Student: How can a nanobody grip a site where greasy helix side chains, which favor burial, lie beside a strand and a loop whose polar groups need hydrogen-bond partners? The target is a FabA/FabZ beta-hydroxyacyl-(acyl-carrier-protein) dehydratase from Desulfuromonas.

Target: MTSPVRNEILHSSCTDLRIEQDTAEQSFVLSEAFIGFSGHFPGYPIVPGVIQVLMAQIVAEQAGLVSQSPQAMQRAKFHRQLRPQERIVVRCTAKTVRGKSVIDAALLVDDELASTFWLTLA

Starting nanobody: QVQLVESGGGLVQAGGSLRLSCAASGSISDALMEGWYRQAPGKQRELVAAILLENMLFYADSVKGRFTLSRDNAKNTVYLQMNSLKPEDTAVYYCNVGLARDYWGQGTQVTVSS

The two are predicted to dock like this:
């Protein structure tokens, strides 16, 4: 069952999902009316970190990079805020680190890194 | 409409423990995030620990292994167990439940003396 927030993200895609080997990419533009901005912040909407994680989870799931939902987030770095109307590229790479499956997620605007984190399977 | 009530803060010596509670007064079944932020004087508010997207756990590096987040669904309450406390953990701790709207508690002070 898909939540309203997940559906709004899916309808905000502006490219098809692109898959090459273990890497998937898709771009999104979130409108100023996106329900995930509520409370962040009056007069200056920003994309909350949990929404960035959800965007990466959506791309990884749609690309078949995971067989089950991730159970933890690690190594999160948020380098800049993400704003409404920015074209956000979500890139997910499946890899193995010390015998564990990892989704290495990156969100980019204008080819500059905005955030990175790992999603791990339990 | 959801209201959050924090409790469990206080003054503790370094090495001690505290357990913070956040009781919600309404349904939070649609929450994308349930967790704790903290803000020390002169610093920006930082995320300490959270349950993301139903079951994904996050802990800030500074608290991993010392803090444990848990939920009691019957009491509609989220707990933060804080062990091996350090003076650097001194801050106001805020409960946050995030969905289409953010709900915040009023904050509870944690002070760790050396």
């Amino acid at each position: 069952m898909t939540s309203p927030v997940r559906n709004e993200i899916l309808h905000s895609s502006c490219t098809d999902l692109r898959i090459e080997q273990d890497t998937a990419e898709q771009s999104f533009v979130l409108s100023e009316a996106f329900i995930g901005f509520s409370g962040h912040f009056p007069g200056y909407p920003i994309v909350p970190g949990v929404i960035q994680v959800l965007m990466a989870q959506i791309v990884a799931e749609q690309a078949g990079l995971v067989s089950q939902s991730p159970q933890a987030m690690q190594r999160a770095k948020f380098h800049r805020q993400l704003r409404p109307q920015e074209r956000i590229v979500v890139r997910c790479t499946a890899k193995t680190v010390r015998g564990k499956s990892v989704i290495d997620a990156a969100l980019l605007v204008d080819d500059e890194l905005a955030s990175t984190f790992w999603l791990t399977l339990a | 409409q959801v209201q959050l009530v924090e409790s469990g803060g206080g003054l503790v010596q370094a090495g001690g423990s505290l357990r913070l509670s956040c009781a919600a007064s309404g349904s939070i079944s649609d929450a994308l995030m349930e967790g704790w932020y903290r803000q020390a004087p002169g610093k920006q508010r930082e995320l300490v620990a959270a349950i993301l997207l139903e079951n994904m756990l996050f802990y800030a590096d500074s608290v991993k292994g010392r803090f444990t987040l848990s939920r009691d669904n019957a009491k509609n309450t989220v707990y933060l167990q804080m062990n091996s406390l350090k003076p650097e953990d001194t801050a106001v701790y805020y409960c946050n439940v995030g969905l289409a709207r953010d709900y915040w508690g009023q904050g509870t002070q944690v002070t760790v003396s050396s």

Tutor: We can compare each mutant with the baseline, the best design so far, numbering each chain sequentially. The structures are computed, so every effect on binding is a prediction, not a measurement.

Student: Binder Asn55, in CDR2, only grazes target Gln71. What does N55T do?

Tutor: Predicted binding is weaker. The mutant has no reliable pose, and so faint a contact doesn't explain the loss.

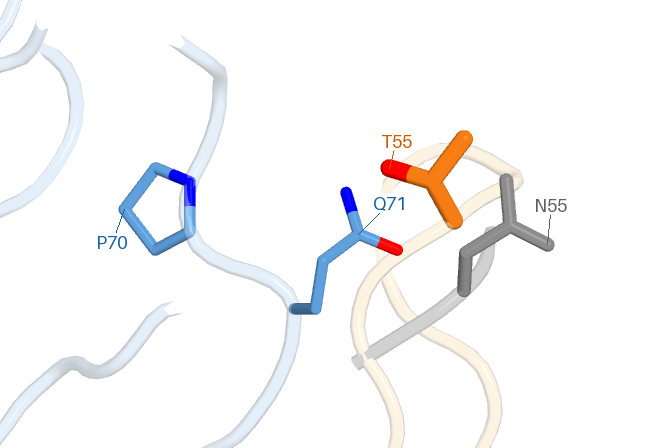
N55T beside target Pro70 and Gln71, with the old side chain gray, the new one orange and target residues blue. In every panel, a dashed line is a polar contact in that particular model; a bond that most other predictions lack is treated as absent in the text.

Student: What about L32G, L57F and F58Y together? Binder Leu32 rests on target Val50, Leu57 makes backbone hydrogen bonds with target Gln71 and Met73, and Phe58 covers that methionine.

Tutor: They are predicted to destabilize the complex greatly, leaving its arrangement uncertain. Glycine may give up useful nonpolar contact, but no single change can be blamed.

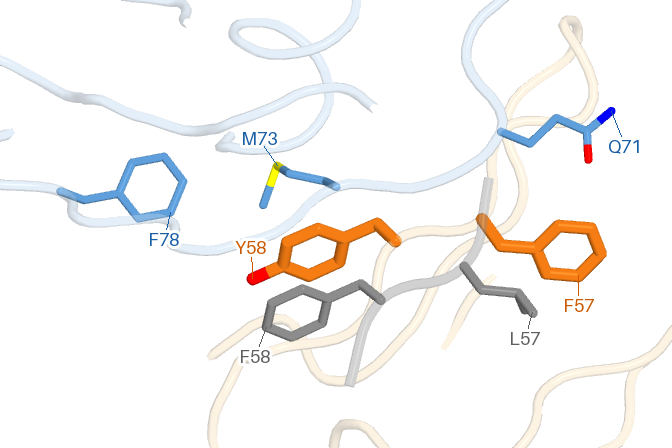
L57F and F58Y near target Gln71, Met73 and Phe78.

Student: In CDR3, binder Asp102 hydrogen-bonds to target His40. How does D102L fare?

Tutor: It is predicted to bind far more weakly, with no dependable pose. Leucine's side chain cannot hydrogen-bond, which suggests this polar link matters.

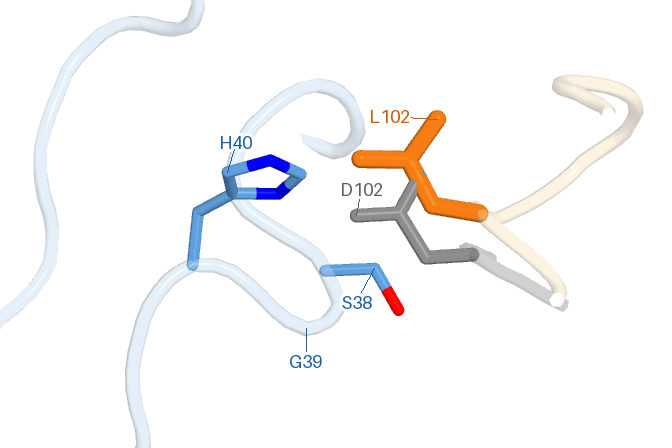
D102L overlaid on the baseline pose, near target Ser38, Gly39 and His40.

Student: And L52Y, L53K and A100V? Binder Leu52 touches target Val50 and Met73, Leu53 touches target Val50, Val53 and Leu54, and Ala100's backbone bonds to target Ser38.

Tutor: Predicted binding is much weaker, and the contacts are unresolved. Lysine's charge would plausibly be costly in that greasy patch, though its effect isn't isolated.

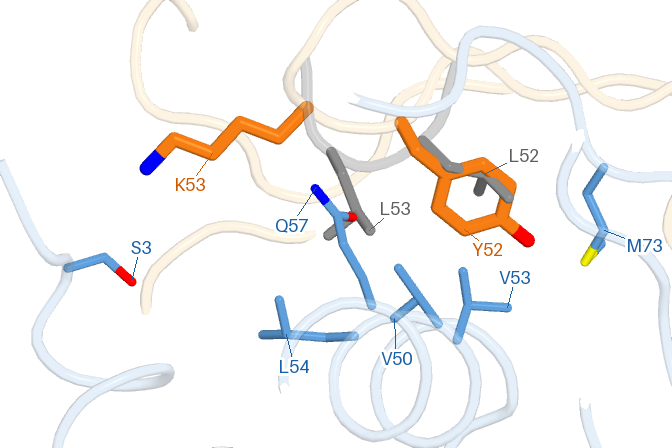
L52Y and L53K overlaid on the baseline pose, near target Val50, Val53, Leu54 and Met73.

Student: L53G, L57F and D102A alter the binder's residues at that patch, the strand and target His40, respectively. What follows?

Tutor: The set is predicted to be very damaging. No clear pose emerges, and lost packing or the lost hydrogen bond could contribute.

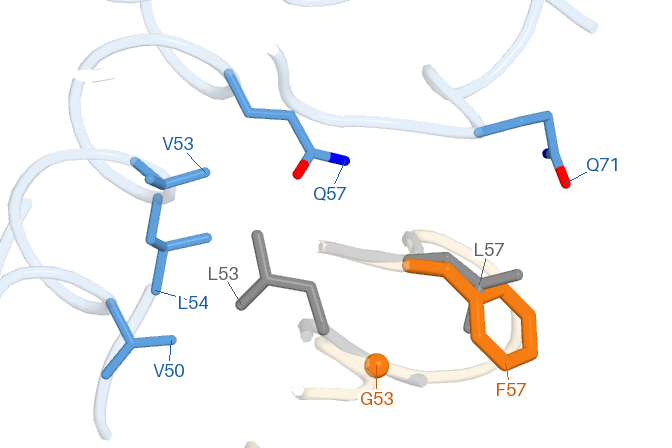
L53G and L57F overlaid on the baseline pose, near target Val50, Val53, Leu54 and Gln71.

Student: Binder Met56 lies against target Val53, Pro70, Gln71, Ala72 and Leu119. What does M56I do?

Tutor: It is predicted to bind much more tightly and becomes the baseline. Ile56 contacts target Pro70, Ala72 and Met73, while binder Asn55 gains a hydrogen bond to target Pro70's backbone. A shorter, beta-branched side chain favors extended backbone, so it may seat CDR2 better along the strand.

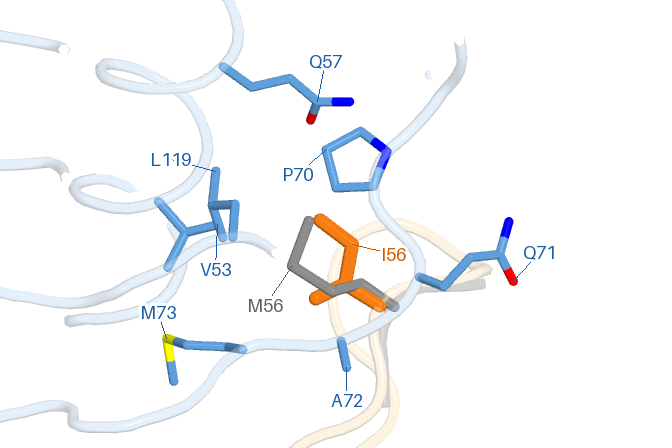
M56I among target Val53, Pro70, Ala72, Met73 and Leu119.

Student: What about L32Y, L53F and E54I? Binder Leu32 now meets target Thr2 and Val50, Leu53 meets the greasy patch and target Met1, and Glu54 brushes that methionine.

Tutor: Predicted binding is far weaker, with no trustworthy placement. The rings may be too bulky, but the changes can't be separated.

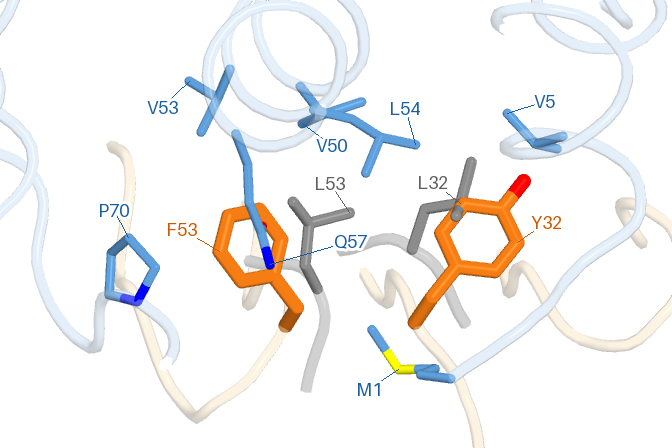
L53F and L32Y near target Met1, Val5, Val50, Val53 and Leu54.

Student: And F58I alone, where the binder's ring lies on target Met73?

Tutor: It is predicted to destabilize the complex severely. No new contacts can be trusted, but aromatic faces pack well on methionine, and isoleucine probably cannot replace that surface.

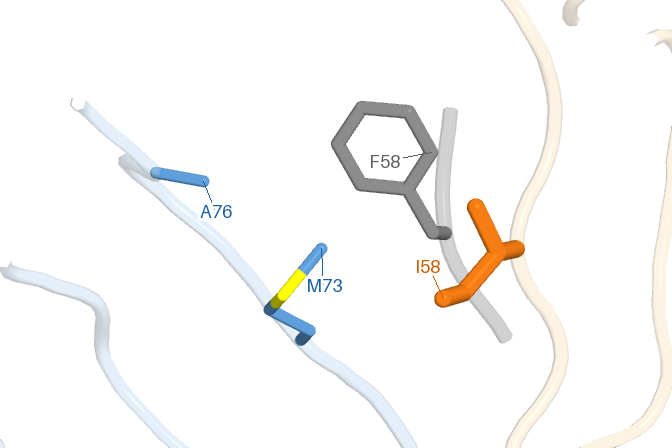
F58I beside target Met73 and Ala76.

Student: How about D30M, E54G and I56M? Binder Asp30 and Glu54 skim target Thr2 and Met1, respectively, and Ile56 sits against the strand.

Tutor: This mutant is predicted to bind much more weakly and lacks a settled pose. Undoing M56I is a likely contributor, though the other changes may matter too.

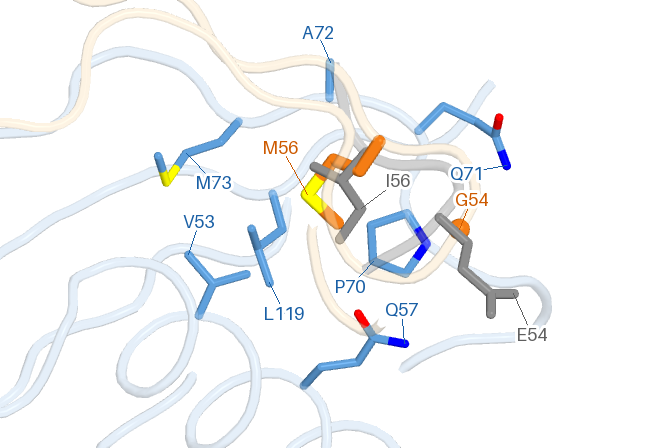
I56M and E54G near target Val53, Pro70, Ala72 and Met73.

Student: L53M, A100R and D102E change the binder's partners for the greasy patch, target Ser38 and target His40. What happens?

Tutor: They are predicted to be highly damaging, with no convincing pose. Two changes are conservative, so either exact shape matters or arginine fits poorly, or both.

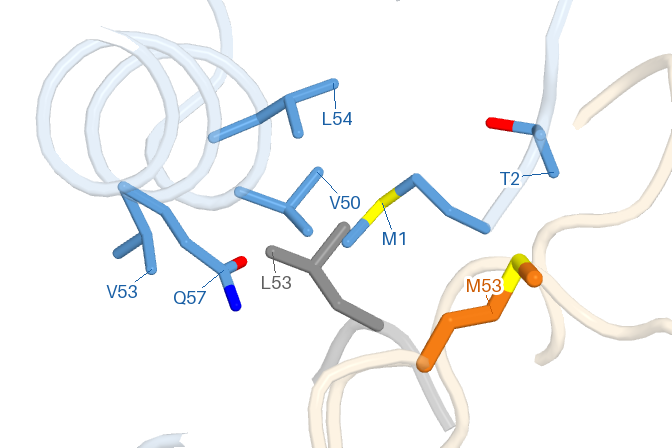
L53M overlaid on the baseline pose, near target Met1, Val50, Val53 and Leu54.

Student: What of M33Q, N55S and A100T? Binder Met33 has no steady contact, Asn55 bonds to target Pro70, and Ala100 to target Ser38.

Tutor: Together they are predicted to stabilize the complex, and all join the baseline. Gln33 grazes target Val50, and Ser55 only brushes target Pro70 and Gln71. Thr100 keeps the backbone bond and adds packing against target Met1, which may help, though the credit belongs to the set.

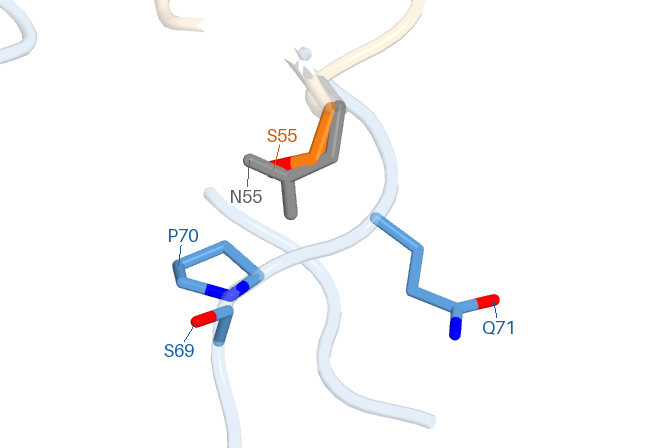
N55S beside target Ser69, Pro70 and Gln71.

Student: Binder Phe58 still rests on target Met73. What does F58Y do alone?

Tutor: It is predicted to be tolerated, with no clear gain, so the baseline stays. Tyrosine keeps that contact, although binder Leu32 loses target Thr2. The aromatic ring seems to be what counts.

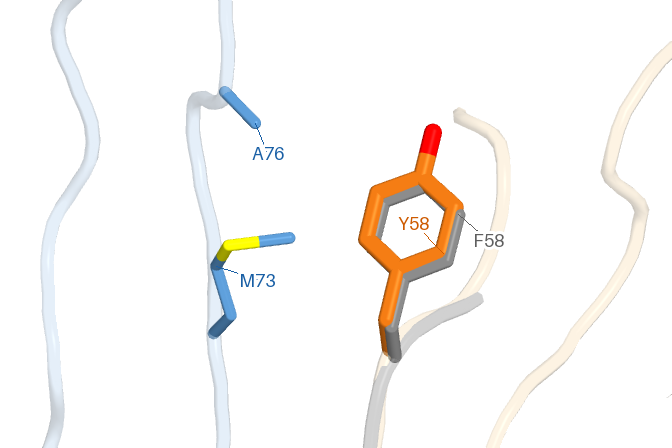
F58Y beside target Met73 and Ala76.

Student: And D30E, L52T and T100D? Binder Asp30 and Thr100 touch target Met1, Thr100 also bonds to target Ser38, and Leu52 spans target Val50 and Met73.

Tutor: Predicted binding is much weaker, and the geometry is uncertain. Threonine may bridge helix and strand less well than leucine, but the added charge could also hurt.

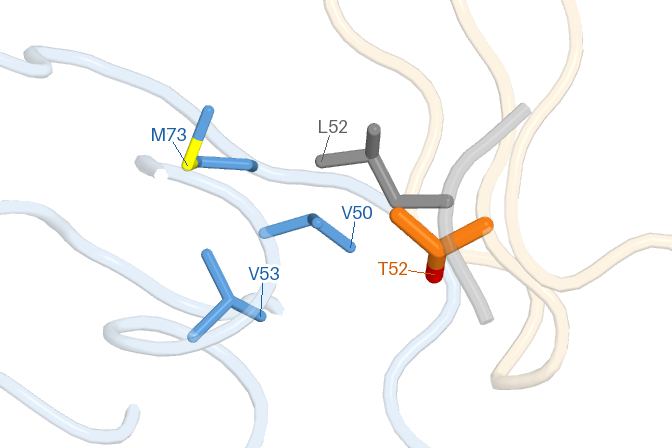
L52T overlaid on the baseline pose, near target Val50, Val53 and Met73.

Student: What about L32W, F58V and R101Q? Binder Leu32 contacts target Thr2 and Val50, Phe58 contacts target Met73, and Arg101 has no steady partner.

Tutor: They are predicted to destabilize the complex greatly. With no reliable pose, I can only note that removing the ring echoes F58I and that tryptophan may crowd its site.

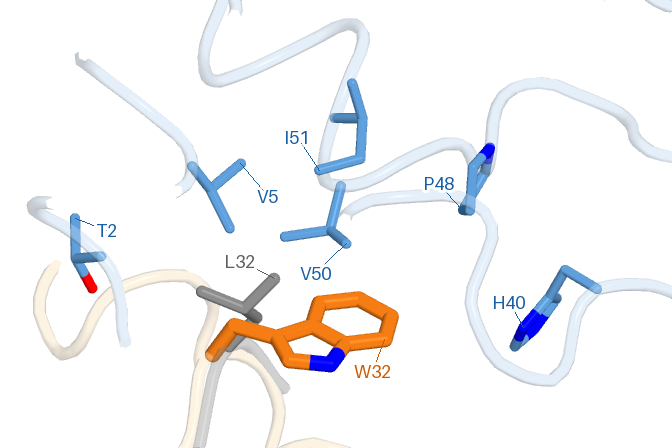
L32W overlaid on the baseline pose, near target Thr2, Val5, Val50 and Ile51.

Student: Binder Glu54 now just reaches target Thr2. Does E54Q matter?

Tutor: Predicted binding is about the same, and the change isn't kept. Gln54 has no steady contact, and binder Leu32 loses target Thr2. The charge appears dispensable.

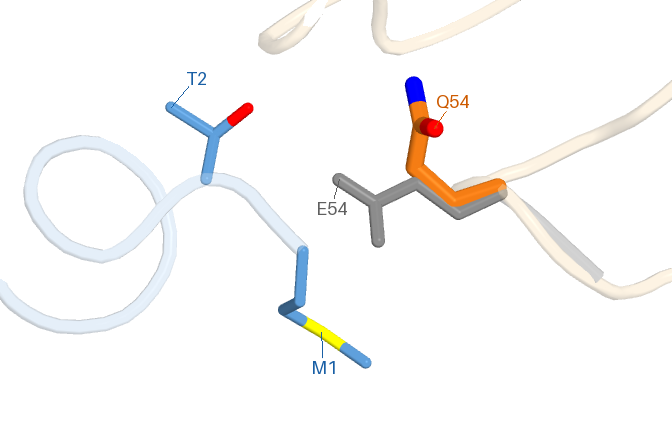
E54Q near target Met1 and Thr2.

Student: Binder Gly98, in CDR3, makes no lasting contact. What does G98L do?

Tutor: It is predicted to be advantageous and enters the baseline. Leu98 lies against target Ser38 and His40, binder Asp30 gains a backbone hydrogen bond with target Met1, and binder Leu32 leaves target Val50. A side chain here may fill unused space or steady the loop.

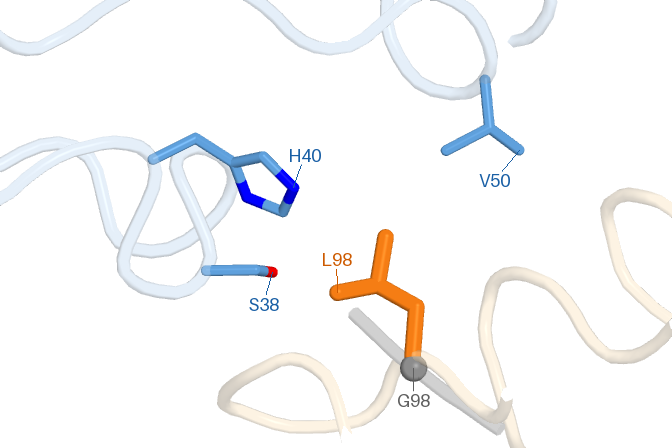
G98L beside target Ser38, His40 and Val50.

Student: How do L53P, L57R and F58I fare? These binder residues cover the greasy patch, pair with the strand and touch target Met73, respectively.

Tutor: The mutant is predicted to bind far more weakly, without a credible pose. F58I alone was already costly in an earlier baseline, and proline may also distort CDR2.

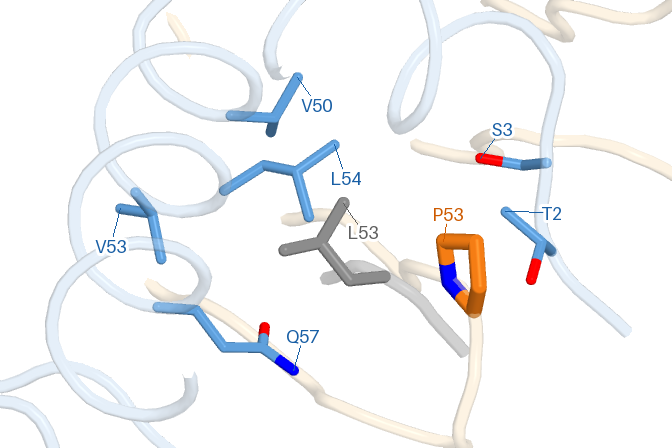
L53P near target Val50, Val53 and Leu54.

Student: And L98T, where the binder's leucine meets target Ser38 and His40?

Tutor: Predicted binding is essentially unchanged, and leucine stays. Threonine only skims both residues, so replacing glycine may matter more than extensive packing.

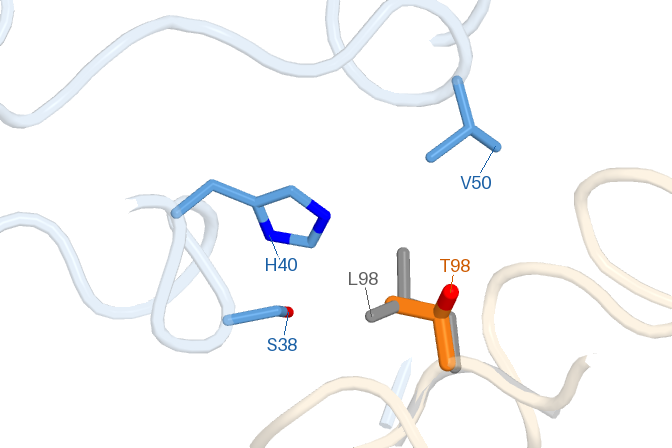
L98T beside target Ser38, His40 and Val50.

Student: What about L32Y, L53V and L98N? Binder Leu32 now touches target Met1, Thr2, Val5 and Ile51, Leu53 covers the greasy patch, and Leu98 meets target Ser38 and His40.

Tutor: They are predicted to be severely damaging, leaving no clear pose. Tyrosine may overfill one site and valine underfill another, but neither is tested alone.

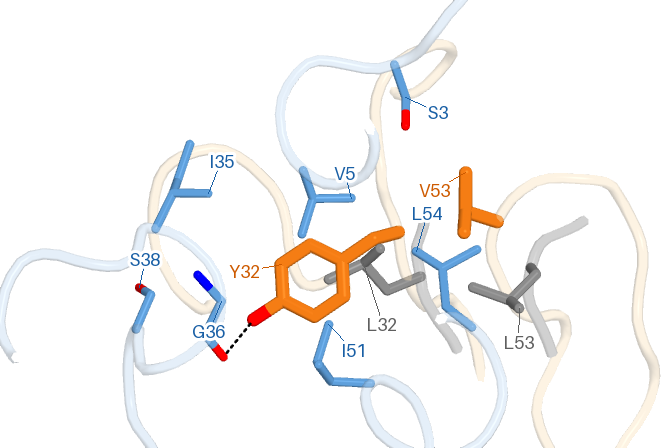
L32Y and L53V near target Val5, Ser38, Ile51 and Leu54.

Student: Which design is best overall?

Tutor: The baseline carrying M33Q, N55S, M56I, G98L and A100T. It has a confidently modeled interface and is predicted to bind much more tightly than the start.

Final nanobody: QVQLVESGGGLVQAGGSLRLSCAASGSISDALQEGWYRQAPGKQRELVAAILLESILFYADSVKGRFTLSRDNAKNTVYLQMNSLKPEDTAVYYCNVLLTRDYWGQGTQVTVSS

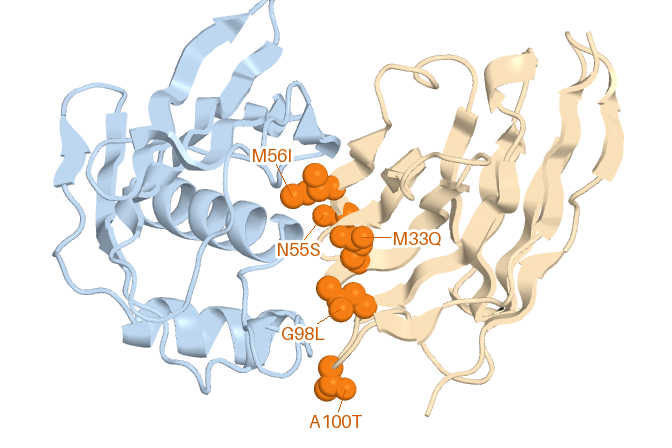
The final complex, with the target pale blue, the binder pale orange and side chains that differ from the start as orange spheres.

Student: So what does this target want from a binder?

Tutor: Along the target's strand, the predictions favor isoleucine at binder position 56, backbone pairing through Leu57, and phenylalanine or tyrosine at 58 over target Met73. At the target's polar loop, they favor binder Asp102 bonded to target His40, a CDR3 backbone bond to target Ser38, now from binder Leu99, and leucine or threonine at 98. Binder Asp30 and Thr100 hold target Met1.

Binder Leu32, Leu52 and Leu53 cover the nonpolar helix surfaces. Every mutant that changes them has far weaker predicted binding, though always alongside other changes, so keeping leucine is the cautious choice. The single changes argue most directly against threonine at 55, methionine at 56, isoleucine at 58, glycine at 98 and leucine at 102.